# Fitting an antibody to a strand and helix of a DUF4911 protein

A site that mixes exposed backbone, acidic side chains and hydrophobic patches poses a chemical problem. Covering it strips water from polar groups, which then need new partners, while the nonpolar surfaces call for a close fit. Here an antibody Fv meets such a site on a DUF4911 domain-containing protein from a Clostridiales bacterium. All structures and binding effects described here are computed predictions, not measurements.

Target sequence: MRSLEVLRRRTQLGDTDCTLVYFITVDDIADAATELRFESYGVGITICERDETAVVRCVTQSSLSVFELVRKLHDHTVTPVTVADVVYDWLACCEAAS

Starting antibody: VH: QVQLVQSGAEVKKPGSSVKVSCKASGGTISRMQISWVRQAPGQGLEWMGWIKSSKGKTNYAQKFQGRVIITADESSNTAYMELNSLKSEDTAVYYCAKLGLLEVIYMNFNGPGDTDIWGQGTMVTVSS VL: DIVLTQTPLSLPVSLGDQASISCRSSQSLLNKDGNTWLHWYLQKPGQSPKLLIYKVSNRASGVPDRFSGSGSGTDFTLKISRVEAEDLGVYFCSQNLKGLTYTFGAGTKLELK

Predicted starting complex, target first:
Amino acid sequence: MRSLEVLRRRTQLGDTDCTLVYFITVDDIADAATELRFESYGVGITICERDETAVVRCVTQSSLSVFELVRKLHDHTVTPVTVADVVYDWLACCEAAS
Amino acid sequence: QVQLVQSGAEVKKPGSSVKVSCKASGGTISRMQISWVRQAPGQGLEWMGWIKSSKGKTNYAQKFQGRVIITADESSNTAYMELNSLKSEDTAVYYCAKLGLLEVIYMNFNGPGDTDIWGQGTMVTVSS
Amino acid sequence: DIVLTQTPLSLPVSLGDQASISCRSSQSLLNKDGNTWLHWYLQKPGQSPKLLIYKVSNRASGVPDRFSGSGSGTDFTLKISRVEAEDLGVYFCSQNLKGLTYTFGAGTKLELK
Repeated sequence: MRSLEVLRRRTQLGDTDCTLVYFITVDDIADAATELRFESYGVGITICERDETAVVRCVTQSSLSVFELVRKLHDHTVTPVTVADVVYDWLACCEAAS
Repeated sequence: QVQLVQSGAEVKKPGSSVKVSCKASGGTISRMQISWVRQAPGQGLEWMGWIKSSKGKTNYAQKFQGRVIITADESSNTAYMELNSLKSEDTAVYYCAKLGLLEVIYMNFNGPGDTDIWGQGTMVTVSS
Repeated sequence: DIVLTQTPLSLPVSLGDQASISCRSSQSLLNKDGNTWLHWYLQKPGQSPKLLIYKVSNRASGVPDRFSGSGSGTDFTLKISRVEAEDLGVYFCSQNLKGLTYTFGAGTKLELK
């Protein structure tokens, strides 16, 4: 699993100013049935001052989609404790929910 | 550890309604997507719907649309499933579950659980 | 609606046997995100179902490596390399393509001969 920082922002969590780092993870996957190899992308968030990190692994194989997801996480100031919920919503997104 | 604890068994007459409760402990119901799944005696699993109360969203299986109402009460940390117009075919064990299908890693803090969590089941018997 | 068809519905075995259970979907479970949203559950007698395998081939936490999942598109297989007594119960495949709805197969009962 490799990671790439994409965005960061400052925000106030409780009474403390914090830096949130939004990053992508990359996992190399080998499909035994087809013998093909491909990359799978996840997302992660770190609160630097607390050293708290959450990673949702293997969310999509689309690099375009995962960058869009990370931008949404950043823009909505998503935190490590809530990121899995937001990813569930994002995966469930359909034409009506976009 | 997150646990889901359901209300006790119920016996109902055809045409009535049942409301089953599902209380979360060790976690917050508003941070979960709670599904309801039933299992008739000797039969397979049947998904009924889910609720995501923090988003004000529900989704119901087409078979149950119009008969099932899934709700949550954040103050009591409890989800509910109400099934109306009961028939004998609705005799089943009803489960609430958090279906964890994402791989989530938490580092240096205690995050919400990322594994499946199932309630113990609630037997609902519909008979004359 | 996506229909999952499991075969066989009953699989009698002896302890130590290899077991194989099939699940076929009425439509592809491959999502645009590159994930295939096919999962396997085990329900032991008197217990709630438990996740065994997610997204075709990934073992859930604490699941022994004698369990393996494979397949693509519409055809999927769960294999047990050496059946133990604790593996007896009913196996369900399930799908949640796009995360909006769930369906389950009818189940395969793994039981002693």

Numbering runs sequentially along each chain and follows no antibody convention. Antibody residues are marked heavy-chain or light-chain, and unmarked residues belong to the target. Each round mutates the template, meaning the best design so far, and is compared with it.

At the start, heavy-chain CDR-H3 pairs with the target strand through the backbone of Thr53, Val55 and Arg57. CDR-H2 faces Asp85 and Asp89 on a helix, and CDR-L1 reaches the loop around Val59.

## The strand and its flanks

Round 1. What happens with heavy-chain Ser54Asn and Glu103Gln together?

Result: The pair is predicted to be damaging, and the template stands. Heavy-chain Ser54, in CDR-H2, has no lasting target contact, whereas heavy-chain Glu103, in CDR-H3, pairs with the backbone of Arg57 and forms a salt bridge to its side chain. The mutant cannot be placed reliably on the target, so its contacts offer no explanation, and neither mutation can be singled out.

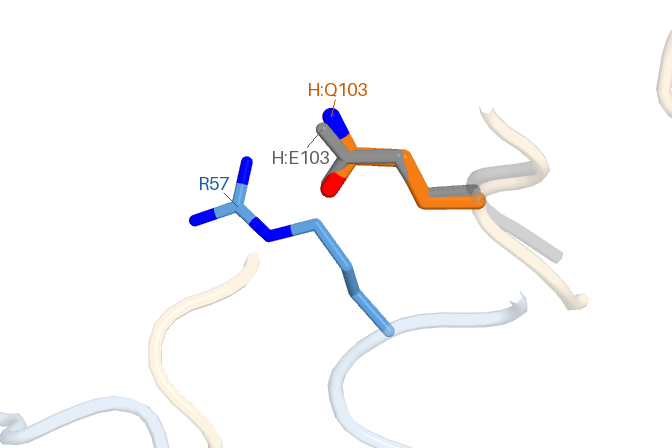
Heavy-chain Glu103Gln beside Arg57, with the old side chain gray, the new one orange and the target blue. Only one of the repeated predictions is pictured each time, with dashes for its possible hydrogen bonds; only those that persist from model to model count as bonds in the text.

Round 2. How does the antibody respond to heavy-chain Lys55Arg and Phe109Gly with light-chain Asp33Gln?

Result: Computed binding goes up sharply, and all three enter the template. In CDR-H2, heavy-chain Arg55 keeps the lysine's salt bridge to Asp89. Glycine at heavy-chain 109 gives up the phenylalanine's packing from Glu52 to Ala54 and on Pro80 and Val81, but heavy-chain Tyr106 now lies against Glu52 and Pro80 and hydrogen-bonds to Glu52.

Light-chain Asp33 offers only a backbone hydrogen bond to Thr60. The glutamine hydrogen-bonds to Thr60, pairs with the Gln61 backbone and rests against Trp90 and Leu91. A longer, neutral side chain plausibly suits this partly hydrophobic spot, although the credit cannot be divided among the mutations.

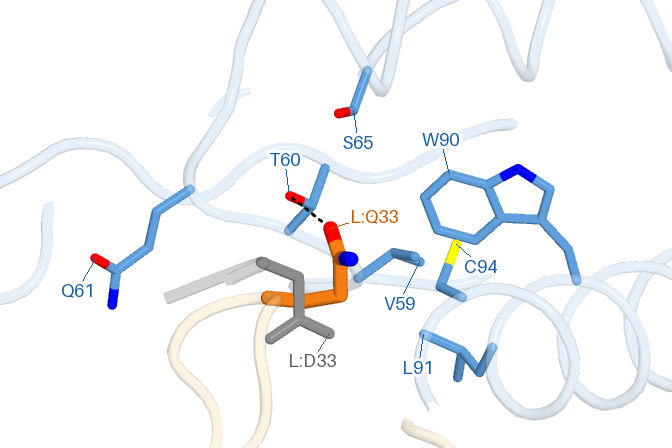
Light-chain Asp33Gln with Thr60, Gln61, Trp90, Leu91 and neighbouring target residues.

Round 3. What follows from heavy-chain Arg31Glu and Val104Glu?

Result: These mutations are predicted to be very harmful and are dropped. In the template, heavy-chain Arg31 of CDR-H1 leans on Val81, and heavy-chain Val104 of CDR-H3 on Val56. The mutant has no dependable bound arrangement. Setting carboxylates against nonpolar surfaces on an acidic target is a likely cost, but that is an inference without new contacts to support it.

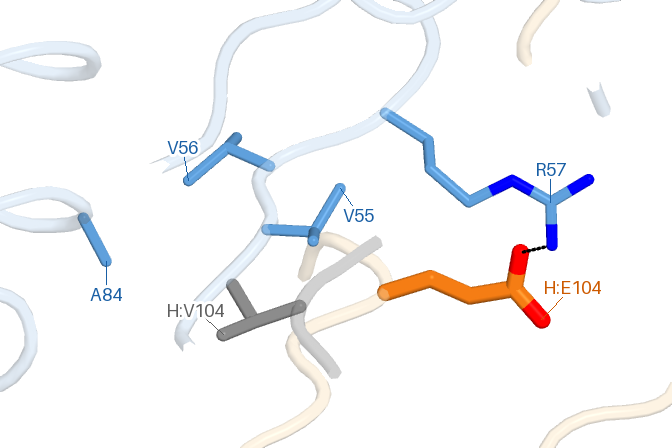
Heavy-chain Val104Glu near Val55, Val56, Arg57 and Ala84.

Round 4. What does heavy-chain Glu103Gln do alone on the present template?

Result: It is predicted to be advantageous and is carried forward. The glutamine gives up the salt bridge to Arg57, keeps the backbone pairing and now touches Cys58. The salt bridge is evidently dispensable here, perhaps because an amide is cheaper to shield from water. Round 1 includes the same mutation, so its loss may reflect heavy-chain Ser54Asn or the earlier template.

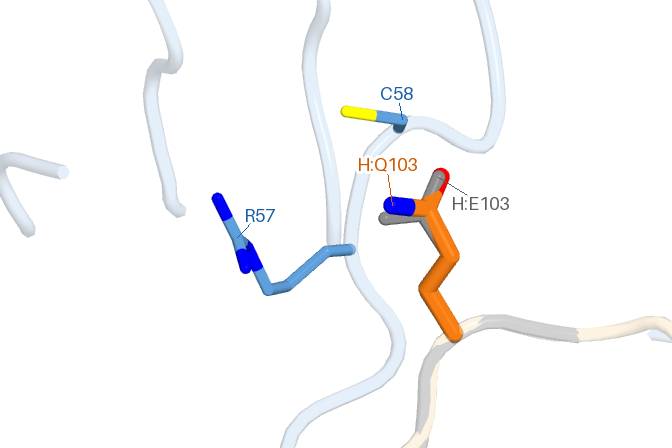
Heavy-chain Glu103Gln beside Arg57 and Cys58.

## The Val59 loop and the acidic helix

Round 5. How do heavy-chain Met107Leu and light-chain Asn35Gln and Tyr102Glu fare?

Result: Computed binding goes down, leaving the template unchanged. Heavy-chain Leu107 preserves the methionine's backbone pairing and packing with Thr53. Light-chain Gln35, like the asparagine, hydrogen-bonds to the backbone of Cys58 and Val59, and it adds packing on Val59 and Leu91. Light-chain 102, in CDR-L3, has no stable contact either way. Heavy-chain Leu102 loses its backbone hydrogen bond to Tyr88, but the contacts do not clearly explain the decline.

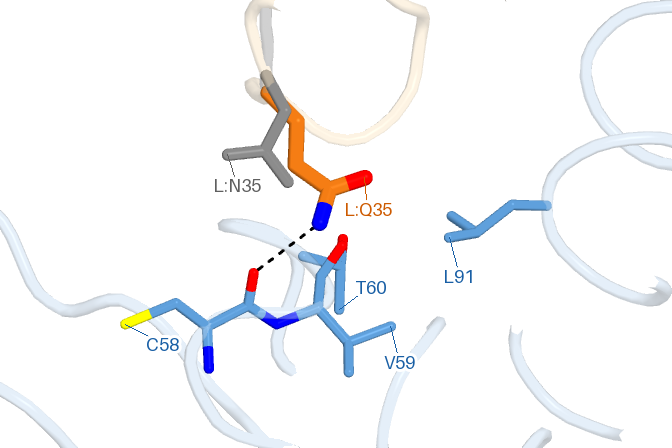
Light-chain Asn35Gln with Cys58, Val59, Thr60 and Leu91.

Round 6. What if heavy-chain Lys52Tyr joins heavy-chain Met107Leu and light-chain Asn35Gln?

Result: The combination is predicted to be severely damaging and is set aside. In CDR-H2, heavy-chain Lys52 forms a salt bridge to Asp89, while the tyrosine instead hydrogen-bonds to Asp85 and lies against it. Heavy-chain Leu107 holds Thr53 as before, and light-chain Gln35 keeps the hydrogen bond to Cys58 but not to Val59. Heavy-chain Asp114 also lets go of Tyr88. The lost charge is one suspect among several.

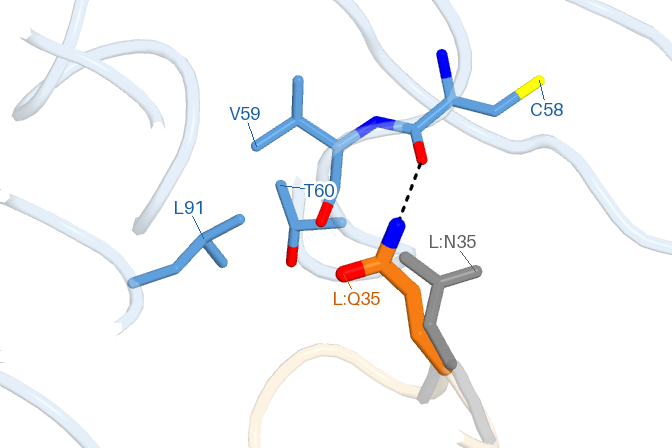
Light-chain Asn35Gln beside Cys58, Val59, Thr60 and Leu91.

Round 7. What is the effect of heavy-chain Arg31Lys, Leu99Met and Leu102Pro?

Result: Computed binding falls steeply, and none is kept. Heavy-chain Arg31 and Leu99 only graze Val81 and Tyr88, respectively, and their replacements make no lasting contact. Heavy-chain Leu102 nestles among Val56, Ala84, Val87 and Tyr88, with a backbone hydrogen bond to Tyr88, and the proline loses all of this. The antibody shifts on the target, breaking the backbone pairing with Arg57. Proline lacks both leucine's reach and a backbone NH, making it the likeliest cause, though it is not tested alone.

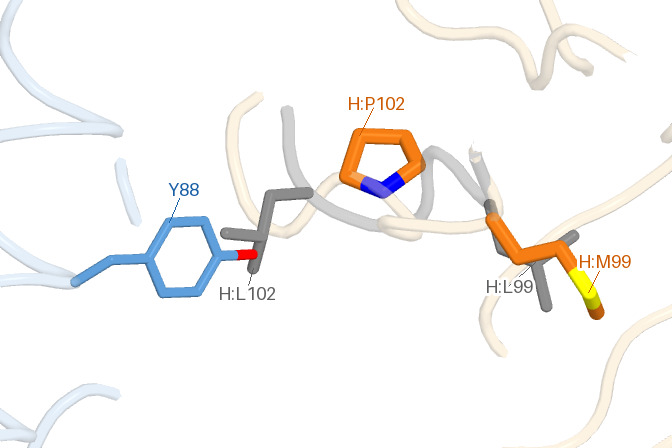
Heavy-chain Leu102Pro and Leu99Met with Tyr88, the old antibody superimposed on the new pose.

Round 8. How do heavy-chain Lys52Tyr and Met107Leu behave without a light-chain mutation?

Result: The prediction is again strongly harmful, so the template stays. The tyrosine rests on Asp85 and Asp89 and hydrogen-bonds to the Asp85 backbone, replacing the lysine's salt bridge. Heavy-chain Leu107 retains only its backbone pairing with Thr53. Heavy-chain Lys57 picks up Asp89, as it also does in round 6, without rescuing the design. A large loss therefore does not require light-chain Asn35Gln.

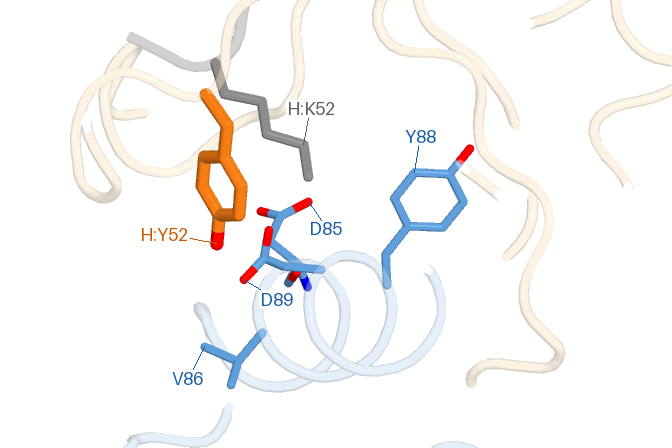
Heavy-chain Lys52Tyr with Asp85, Val86, Tyr88 and Asp89.

Round 9. And what of heavy-chain Lys52Tyr by itself?

Result: Alone, it is predicted to be highly damaging and is rejected. The ring now settles against Tyr88, the salt bridge to Asp89 is gone, and heavy-chain Leu101 and Leu102 lose their backbone hydrogen bonds to Tyr88. This mutation could thus account for rounds 6 and 8. Tyrosine finds different contacts each time, yet none appears to replace a flexible, positive side chain facing the acidic helix.

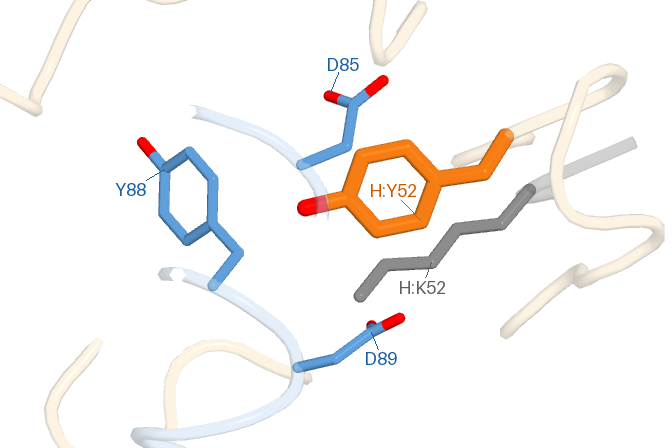
Heavy-chain Lys52Tyr with Asp85, Tyr88 and Asp89.

## The edges of the interface

Round 10. What comes of light-chain Lys55Val and Leu97Phe?

Result: Computed binding drops a long way, and the template is retained. Light-chain Lys55, in CDR-L2, just brushes Cys58, and light-chain Leu97, in CDR-L3, just brushes Glu95. Neither replacement engages the target. Elsewhere, heavy-chain Asp114 loses Tyr88 and light-chain Lys32 loses its hydrogen bond to Cys94. Such faint direct contacts hardly explain the size of the loss, so these residues may help position the loops.

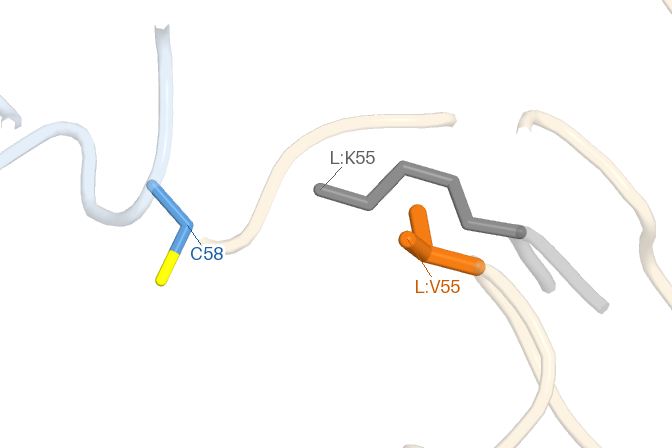
Light-chain Lys55Val near Cys58.

Round 11. Where do heavy-chain Leu101Phe and light-chain Lys32Ser and Gly99Leu lead?

Result: The set is predicted to be tolerated, with essentially no change, and is not adopted. Heavy-chain Phe101 loses the leucine's backbone hydrogen bond to Tyr88. In CDR-L1, light-chain Lys32 spans Cys94, Glu95 and Ser98, whereas the serine hydrogen-bonds only to Glu95. Light-chain Leu99 covers Tyr88, Leu91 and Ala92, where glycine scarcely reaches Ala92. Heavy-chain Leu102 and Asp114 lose hydrogen bonds to Tyr88, so gains and losses may cancel.

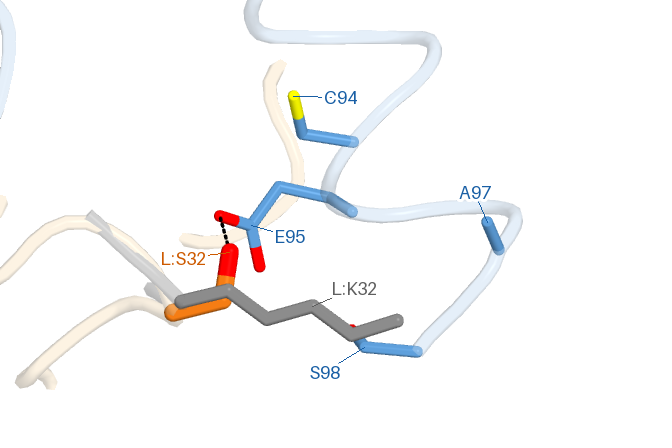
Light-chain Lys32Ser with Cys94, Glu95, Ala97 and Ser98.

Round 12. Does light-chain Lys98Arg make a difference?

Result: This mutation is predicted to be harmful and is left out. The CDR-L3 lysine lightly touches Ala92 and Glu95, and the arginine only Glu95, while light-chain Lys32 stops packing on Glu95. The charge is unchanged, so side-chain shape may matter, but these small differences give little explanation.

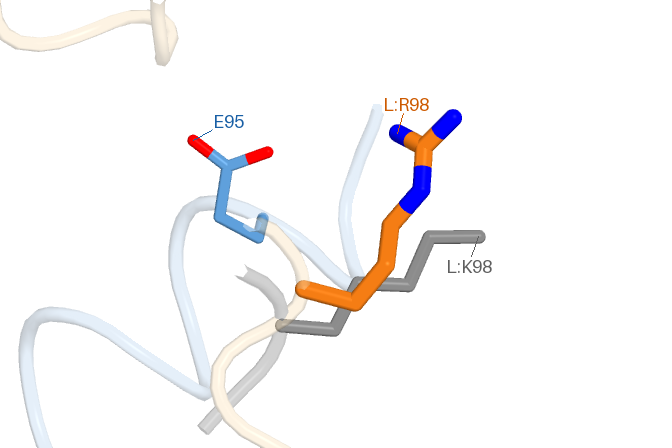
Light-chain Lys98Arg near Glu95.

Round 13. What happens when heavy-chain Ser53Arg accompanies light-chain Asn35Gln?

Result: Computed binding goes down, and both are discarded. Heavy-chain 53, in CDR-H2, has no persistent contact as serine or arginine, so the added charge finds no partner. Light-chain Gln35 keeps the hydrogen bond to Cys58 but merely packs on Val59, and light-chain Gly34 loses its backbone hydrogen bond to Gln61. The longer amide may disturb CDR-L1, although its effect is not isolated.

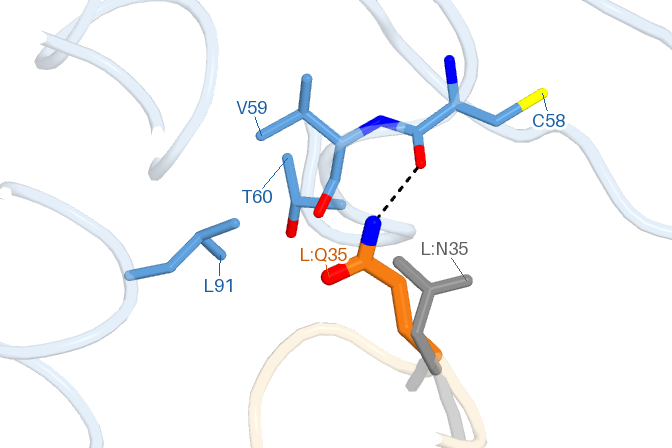
Light-chain Asn35Gln against Cys58, Val59, Thr60 and Leu91.

Round 14. How does heavy-chain Arg55Leu fare alongside light-chain Asn35Gln?

Result: A large fall in binding is predicted, so the template holds. Heavy-chain Arg55 forms salt bridges to both Asp85 and Asp89, which leucine hardly reaches. Light-chain Gln35 keeps the asparagine's hydrogen bonds this time and packs on Val59, while heavy-chain Asp114 loses Tyr88. Removing a positive partner for the aspartates is the more plausible main cost, echoing round 9.

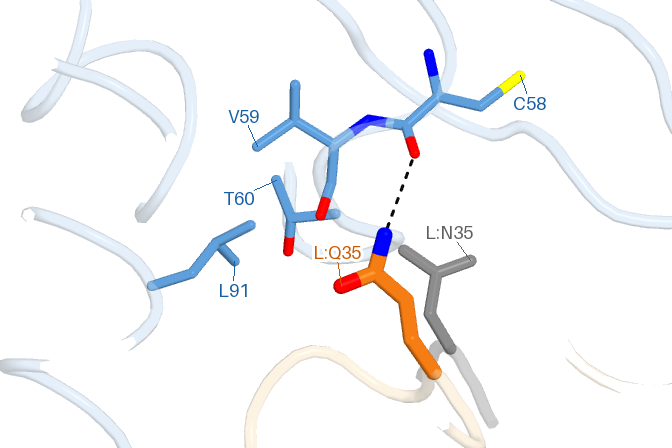
Light-chain Asn35Gln with the target's Cys58, Val59, Thr60 and Leu91.

## Around Tyr88 and Glu95

Round 15. What do heavy-chain Leu99Phe and light-chain Lys32Ser do together?

Result: The pair is predicted to be helpful and becomes part of the template. Heavy-chain Phe99, like the leucine, only skims Tyr88. Light-chain Ser32 trades the lysine's wider contacts for backbone and side-chain hydrogen bonds to Glu95, and light-chain Gln33 gains packing on Cys94. The same local pattern appears in round 11, where other changes may offset it. A small hydroxyl could suit this spot, but the phenylalanine may contribute too.

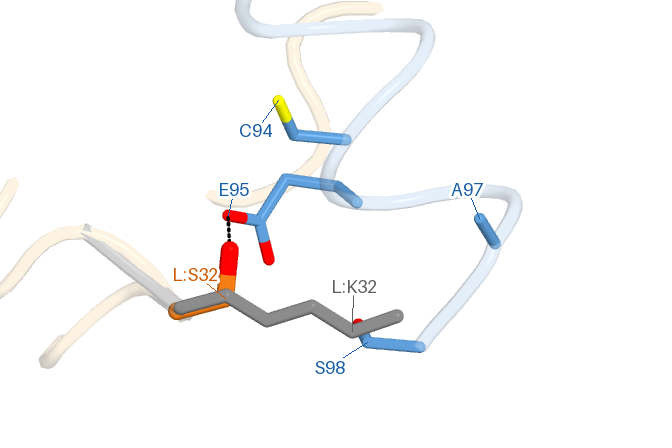
Light-chain Lys32Ser beside Cys94, Glu95, Ala97 and Ser98.

Round 16. What is the outcome of heavy-chain Leu101Val with light-chain Asn31Asp?

Result: Together they are predicted to be very damaging, and neither is kept. Heavy-chain Val101 loses the leucine's backbone hydrogen bond to Tyr88, and heavy-chain Leu102 and Asp114 lose theirs too. Light-chain Asp31 still lies against Glu95 as the asparagine does, but now brings like charges together. Repulsion probably contributes, since a similar loss of Tyr88 hydrogen bonds is tolerated in round 11.

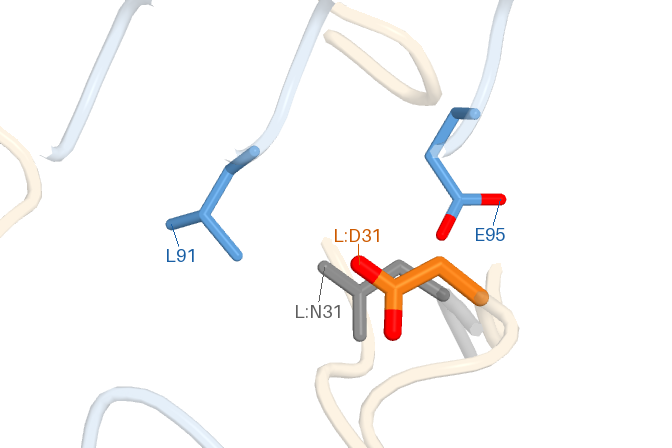
Light-chain Asn31Asp near Leu91 and Glu95.

## What the site asks of a binder

The best design is the template from round 15, with a confidently modelled interface and much better predicted binding than the start. It carries heavy-chain Lys55Arg, Leu99Phe, Glu103Gln and Phe109Gly, and light-chain Lys32Ser and Asp33Gln.

Final antibody: VH: QVQLVQSGAEVKKPGSSVKVSCKASGGTISRMQISWVRQAPGQGLEWMGWIKSSRGKTNYAQKFQGRVIITADESSNTAYMELNSLKSEDTAVYYCAKFGLLQVIYMNGNGPGDTDIWGQGTMVTVSS VL: DIVLTQTPLSLPVSLGDQASISCRSSQSLLNSQGNTWLHWYLQKPGQSPKLLIYKVSNRASGVPDRFSGSGSGTDFTLKISRVEAEDLGVYFCSQNLKGLTYTFGAGTKLELK

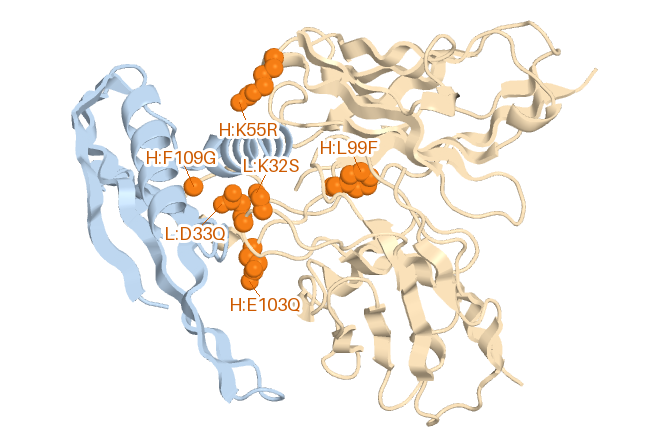
The final complex, with the target pale blue, the antibody pale orange and side chains that differ from the start as orange spheres.

The predictions favor a CDR-H3 that pairs with the backbone of Thr53, Val55 and Arg57, with neutral glutamine at heavy-chain 103. Hydrophobic heavy-chain Leu102 and Val104 cover the patch around Val56, heavy-chain Tyr106 covers Pro80 and Val81, and heavy-chain Leu101, Leu102 and Asp114 hydrogen-bond to Tyr88. The helix aspartates call for positive side chains, supplied by heavy-chain Lys52 and Arg55.

On the light chain, the favored design uses neutral polar residues: Asn31 and Ser32 against the target's Glu95, Gln33 between the target's Thr60 and Trp90, and Asn35 on the loop backbone.

The predictions argue most directly against tyrosine at heavy-chain 52 and arginine at light-chain 98. Combined mutations also suggest avoiding leucine at heavy-chain 55, proline at heavy-chain 102, glutamine at light-chain 35, and new carboxylates facing Val56, Val81 or Glu95.